User: The target is a PadR-type transcription regulator from a Thermoproteota archaeon. What site does my 70-residue minibinder face?

Target: MAPGRGPEMGRRWRWGARGAGLYGLYPTLVLLMISKGHTHGYEIKRRIEELTGSPLPEGLIYVTLRRLEASGLVVSTPVPGDPRGKRVYQLTPAGWQVLSARLAELRAMKGFIDAVLRFYEGGP

Starting binder: QSNYEYFGFFFESKEDFVDFMKEVIEVDAKKRGFTPKQLKAFLKSLEEHPEDFMSYEDIEKQFKKYKKLQ

Structure prediction before any mutation:
Amino acid sequence: MAPGRGPEMGRRWRWGARGAGLYGLYPTLVLLMISKGHTHGYEIKRRIEELTGSPLPEGLIYVTLRRLEASGLVVSTPVPGDPRGKRVYQLTPAGWQVLSARLAELRAMKGFIDAVLRFYEGGP
Amino acid sequence: QSNYEYFGFFFESKEDFVDFMKEVIEVDAKKRGFTPKQLKAFLKSLEEHPEDFMSYEDIEKQFKKYKKLQ
């Protein structure tokens, strides 16, 4: 049994927060890798692992891709003649808009972090 | 706004987390050659003790445990 629902005080659920740094970015990282031409699930997984330095369950990438496609953010087409049924993923226009919005959010977060660190270090 | 229709990692509920992780586990268990008995036991453990599945290390420990189930 989970140790309660936290304060219900609160209805907030915190399962995603543990280890959340990397996992909180995975849908955005998947969209990013597709935008950079990494269009197959295995390739996307490898590139994210290289970027983050952390291993990923294979199912995480495939479930994420499935959900992104169901949401209209990516489309996939089968590779002709591939015996494994490999699929190539591309961003839809909505996928590009979401990626752009998420990158803008990351840029704002970086700016905040930089400001806090500059304040600590005595900068202007 | 949503985690782009459930692919974010700040789950609103335990049920959302469990549903997401079932899908992830089913993919990796199939690739690891889990029997139906092993997979059923693994998924039951997730439903009953989702706190044991909250990091990559936790998940790998559970895969190893349930792969040994006879």

Model: The site spans target helices and loops, with hydrophobic Y26, P27, P57, L60 and V63 alongside charged E58, R66 and R67. Every structure and binding effect described here is computed rather than measured.

User: Binder E23 touches target V63 and forms salt bridges with R66 and R67; binder M54 has no steady contact. Does E23Q with M54Y improve predicted recognition?

Model: No, it is about the same, so the start remains the baseline. The binder shifts, Q23 keeps target V63 and hydrogen-bonds to R66, and Y54 meets target R18. New contacts may offset the lost salt bridges.

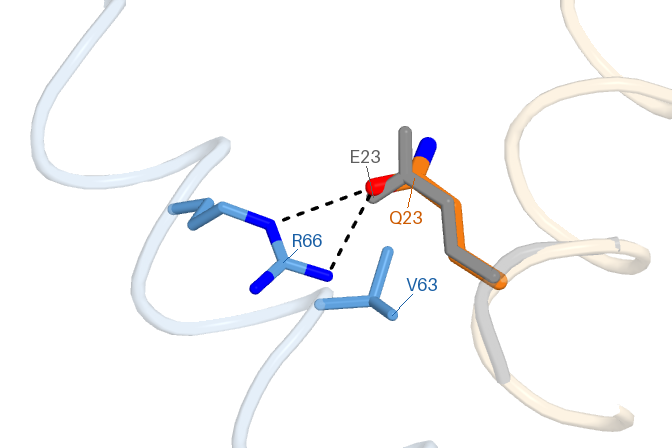
E23Q by target V63 and R66, with the old binder overlaid on the new pose, old side chain gray, new orange and target residues blue. In every panel, a dashed line is a polar contact in that particular model; the description keeps to bonds found in a majority of the models.

User: Binder F17 grazes target W13. Is predicted binding worse or better with F17Y?

Model: Neither, and the baseline stays. Y17 rests against target W15 in a shifted pose, apparently adding little.

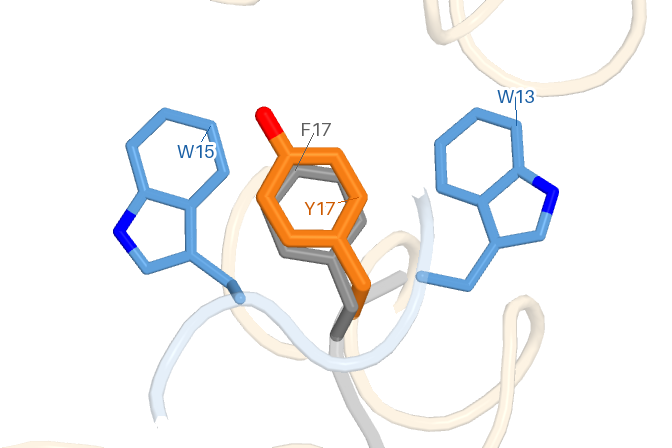
F17Y with target W13 and W15.

User: Binder E48, in the second helix, has no steady target contact. How does the E48Q candidate fare against the baseline?

Model: About equally in the predictions, so E48 stays. The pose shifts and binder D28 loses target P57, but Q48 also lacks a partner, which may explain the indifference.

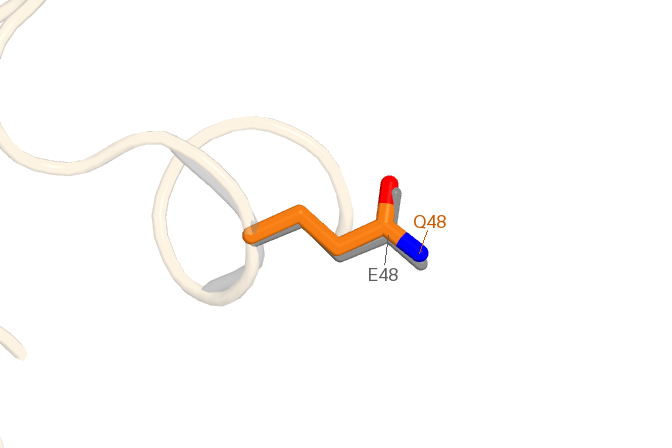
E48Q in overlay, with no target residue near enough to draw.

User: Binder F9, on the second strand, lies against target Y26, P27 and L60. Does F9I improve recognition?

Model: Yes, predicted recognition improves, making this the baseline. I9 keeps target Y26 and P27 but leaves L60. The smaller, branched hydrophobe may let the binder settle into a better position.

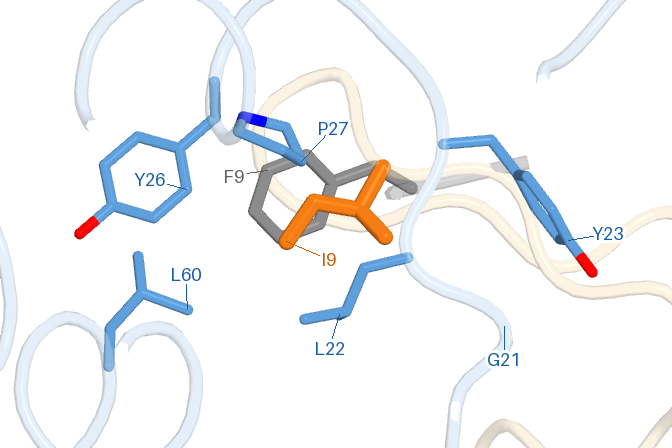
F9I in overlay, with target residues including Y26, P27 and L60.

User: Binder loop residue E12 touches target R14 and pairs with its charge. Is binding worse or better with E12D?

Model: Predicted binding is essentially unchanged, so E12 stays. D12 loses the packing but keeps the salt bridge, suggesting that either acid can serve.

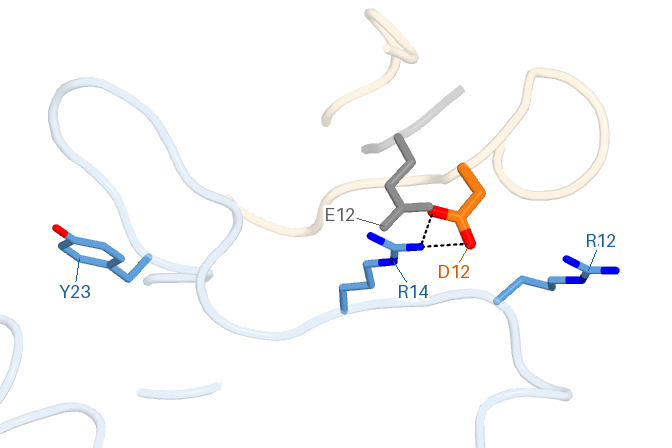
E12D with target R12, R14 and Y23.

User: Binder D28 hydrogen-bonds to the backbone of target E58 and G59. How does D28N fare?

Model: It is predicted to fare worse and is dropped. N28 bonds to and touches target E58 but loses G59, while binder V24 loses target G59 and L60. A negative charge probably suits this spot, where a target helix begins and exposes backbone NH groups.

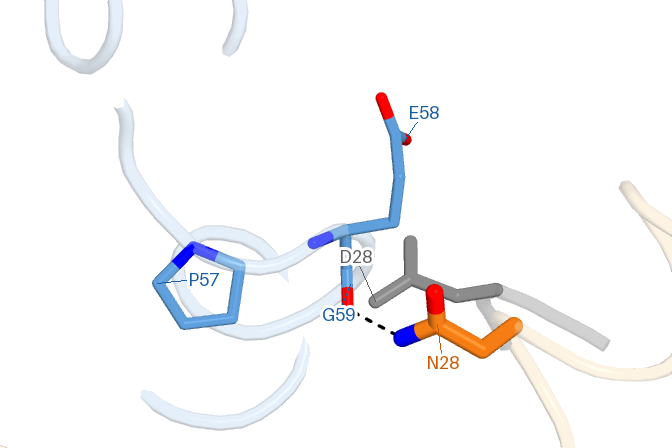
D28N with target P57, E58 and G59.

User: Binder V27, in the first helix, sits against target G59. Does V27I improve recognition?

Model: Yes, the prediction improves, and I27 joins the baseline. It still covers target G59, perhaps filling more of the space that glycine leaves. The pose also shifts: binder F10 gains target R14, and binder D28 loses its bond to target E58.

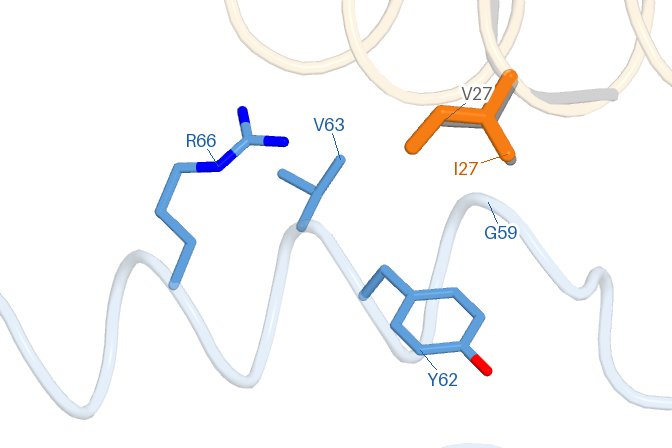
V27I in overlay, with target G59, Y62, V63 and R66.

User: Binder I9 now touches target W13, Y26 and P27. Binder F10 touches target R14, W15 and R18, with a backbone bond to R14. Is binding worse or better with I9Y plus F10E?

Model: Neither, as modelled, so the baseline holds. Y9 keeps target P27 and hydrogen-bonds to T64, E10 forms a salt bridge with target R14, and new backbone bonds appear nearby. The shifted binder seems to trade one arrangement for a comparable one.

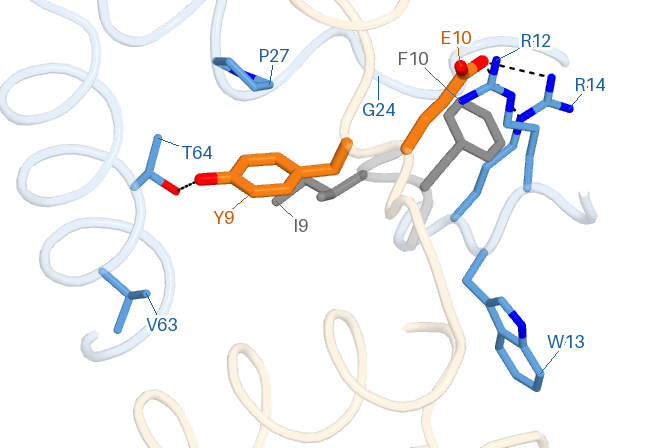
I9Y and F10E with target residues including R14, P27 and T64.

User: Binder E23 contacts target V63, R66 and R67, and binder V24 nestles against target G59, L60 and V63. How does E23F with V24L fare?

Model: Far worse in the predictions, and it is dropped. No reliable pose emerges, so contacts cannot explain why. Lost charge pairing and crowding are both plausible, but neither substitution is tested alone.

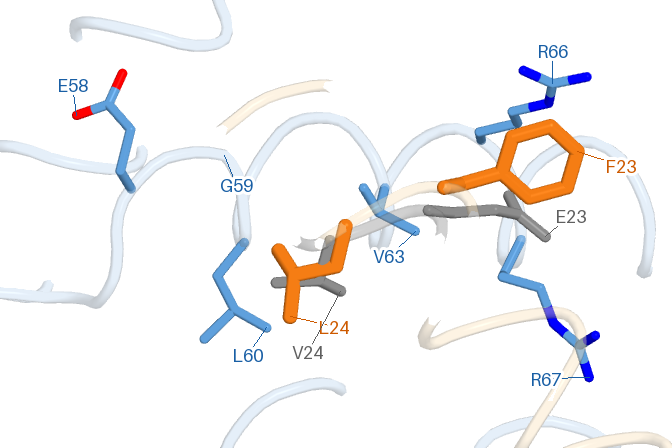
E23F and V24L with target residues including G59, L60, V63, R66 and R67.

User: Binder loop residue F7 touches target Y26, L56, P57 and L60; binder E12 now touches target R12. Does F7D with E12P improve recognition?

Model: No, predicted recognition worsens, and the baseline stays. The pose moves, D7 only brushes target Y26, and P12 has no steady partner. A charge may be costly beside this hydrophobic patch, or proline may distort its loop.

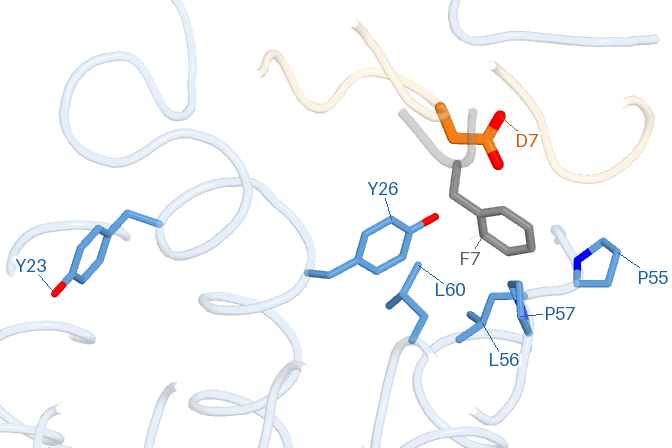
F7D with target residues including Y26, L56, P57 and L60.

User: Binder F20, in the first helix, lies on target L60, V63 and R67, and binder E12 on target R12. Is binding worse or better with E12Y plus F20Q?

Model: Predicted binding is far worse, so neither is kept. In a shifted pose, Q20 hydrogen-bonds to target R66 and Y12 grazes R67. Losing the ring's hydrophobic packing is a likely cause, though E12Y may contribute.

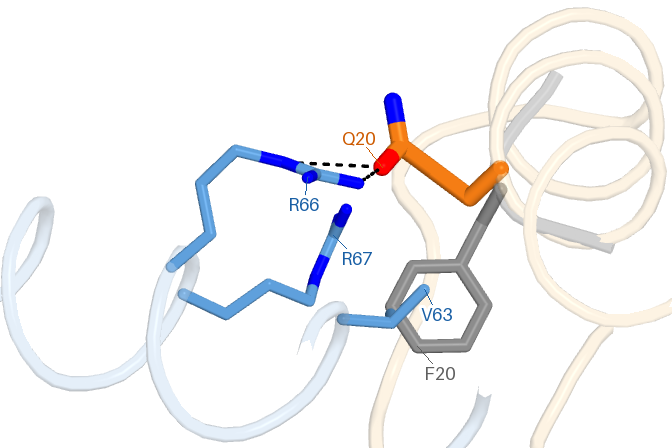
F20Q in overlay, with target V63, R66 and R67.

User: Binder G8 lightly touches target R14, W15, G16, Y23 and G24, while binder D19 grazes target R67. How does G8A with D19M fare?

Model: Worse, as computed, and it is set aside. A8 has no steady contact, and M19 still only skims target R67. As the pose shifts, binder Y6 loses target L60, and binder F7 loses target Y26 and L56. The loop may need glycine's flexibility, although the pairing leaves that uncertain.

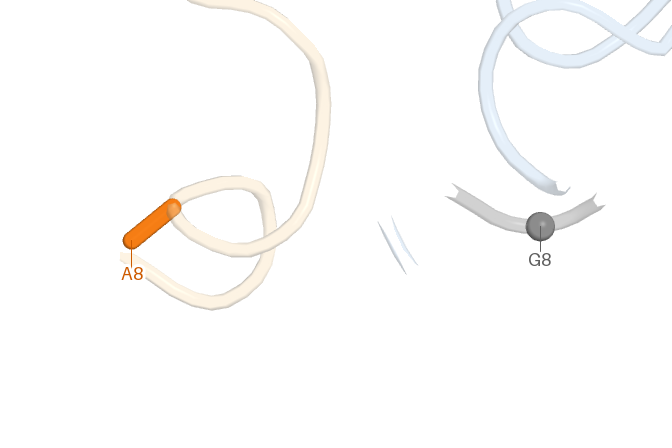
G8A in overlay, with no target residue near enough to draw.

User: Binder F7 covers target Y26, L56, P57 and L60; binder I59, in the third helix, has no steady contact. Does F7A with I59F improve recognition?

Model: Yes, predicted recognition improves, and both enter the baseline. A7 makes only glancing contacts, while binder F59 and Y6 reach target P57. Binder G8 gains backbone-to-backbone hydrogen bonds with target L25 and Y26. A small, uncharged neighbor may let it approach, but neither substitution can take sole credit.

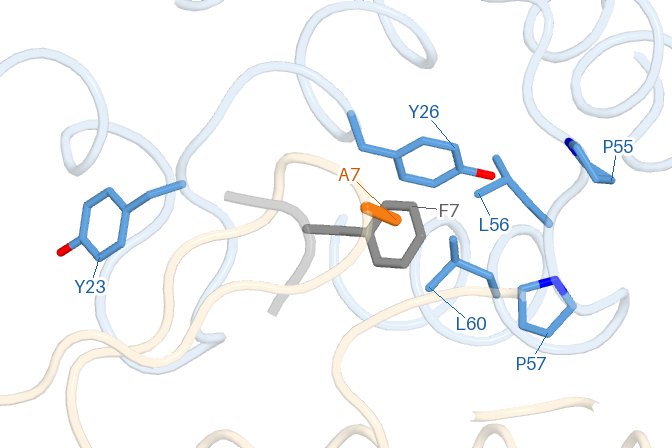
F7A with target residues including Y26, L56, P57 and L60.

User: Binder F20 now rests on target L60 and V63. Is binding worse or better with F20L?

Model: It is predicted to be worse, so F20 stays. L20 touches target V63 and R67, but both it and binder Y6 lose target L60. Leucine seems to lack the ring's reach.

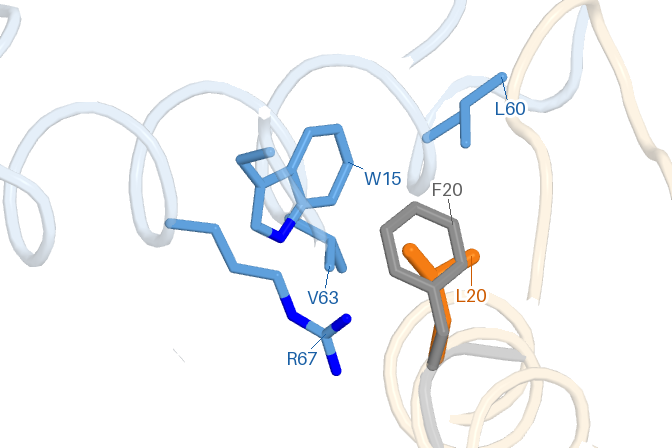
F20L in overlay, with target W15, L60, V63 and R67.

User: Binder E23 touches target V63 and pairs with R66 and R67; binder F59 touches target P57. How does E23D with F59S fare?

Model: It fares better in the predictions and becomes the baseline. D23 keeps target V63 and R66, while binder D16 takes up the salt bridge to target R67. S59 has no steady contact, so the ring there appears dispensable. The rearranged charge pairs may help, though neither substitution is isolated.

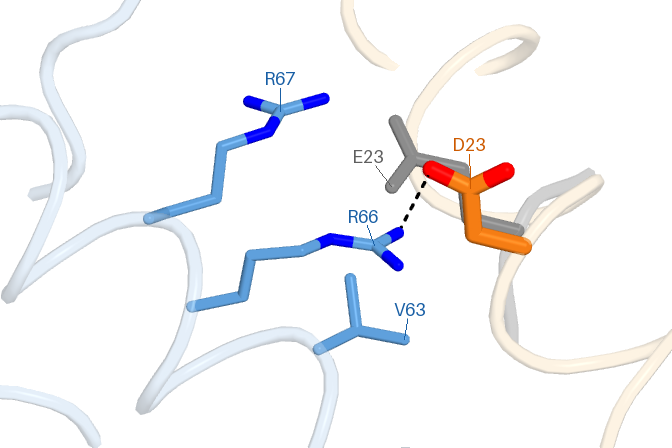
E23D with target V63, R66 and R67.

User: Binder D28 now touches target P57 and E58 and bonds to the backbone of E58 and G59. Does D28E improve recognition?

Model: No, predicted recognition is far worse, and D28 stays. E28 keeps both hydrogen bonds but loses packing against target E58, and binder V24 loses target P57. Those changes hardly explain so large a drop; the longer side chain may strain the fit.

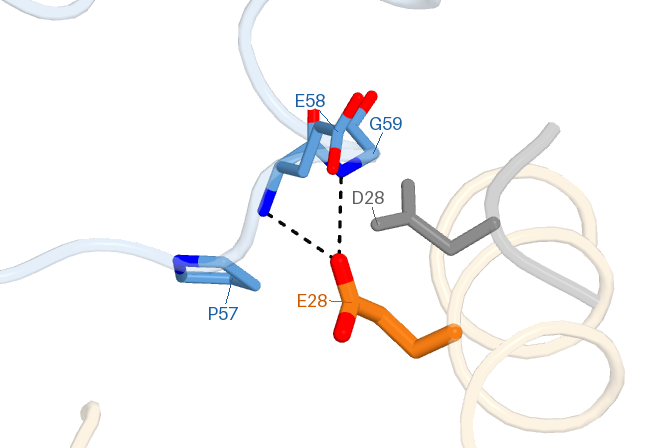
D28E with target P57, E58 and G59.

User: Which candidate is best overall?

Model: The one carrying F7A, F9I, E23D, V27I and I59S relative to the start. It ranks far above the start in predicted binding, with a confidently modelled interface.

Its sequence: QSNYEYAGIFFESKEDFVDFMKDVIEIDAKKRGFTPKQLKAFLKSLEEHPEDFMSYEDSEKQFKKYKKLQ

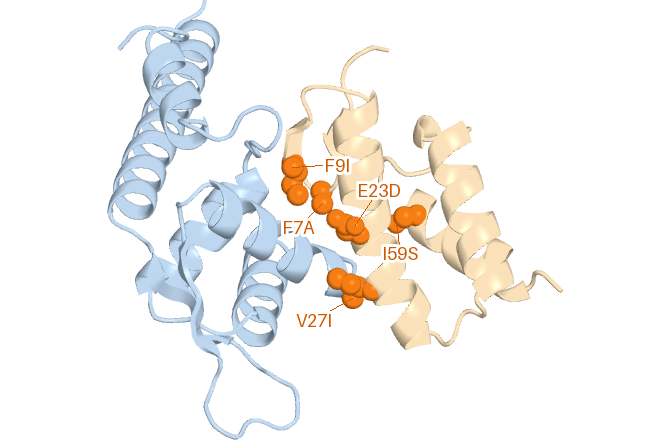
The final complex, with the target pale blue, the binder pale orange and side chains that differ from the start as orange spheres.

User: What does this target want from a binder?

Model: The predictions favor a hydrophobic helix face over target G59, L60 and V63, built from the binder's aromatic F20, compact V24 and branched I27. Around it, binder acids D16 and D23 pair with target R67 and R66, and binder K31 with target E58. At binder position 28, aspartate is preferred for meeting the backbone of target E58 and G59, apparently for both its charge and its length.

They also favor a small-residue binder loop, A7 and G8, with G8 bonding to the backbone of target L25 and Y26. Binder I9 covers target L22, Y26 and P27, while binder Y6 and Y56 lie against target P57.

They disfavor asparagine or glutamate at binder position 28 and leucine at 20. The combinations E23F with V24L, E12Y with F20Q, F7D with E12P, and G8A with D19M are also predicted to weaken binding, though the blame within each pair is unresolved.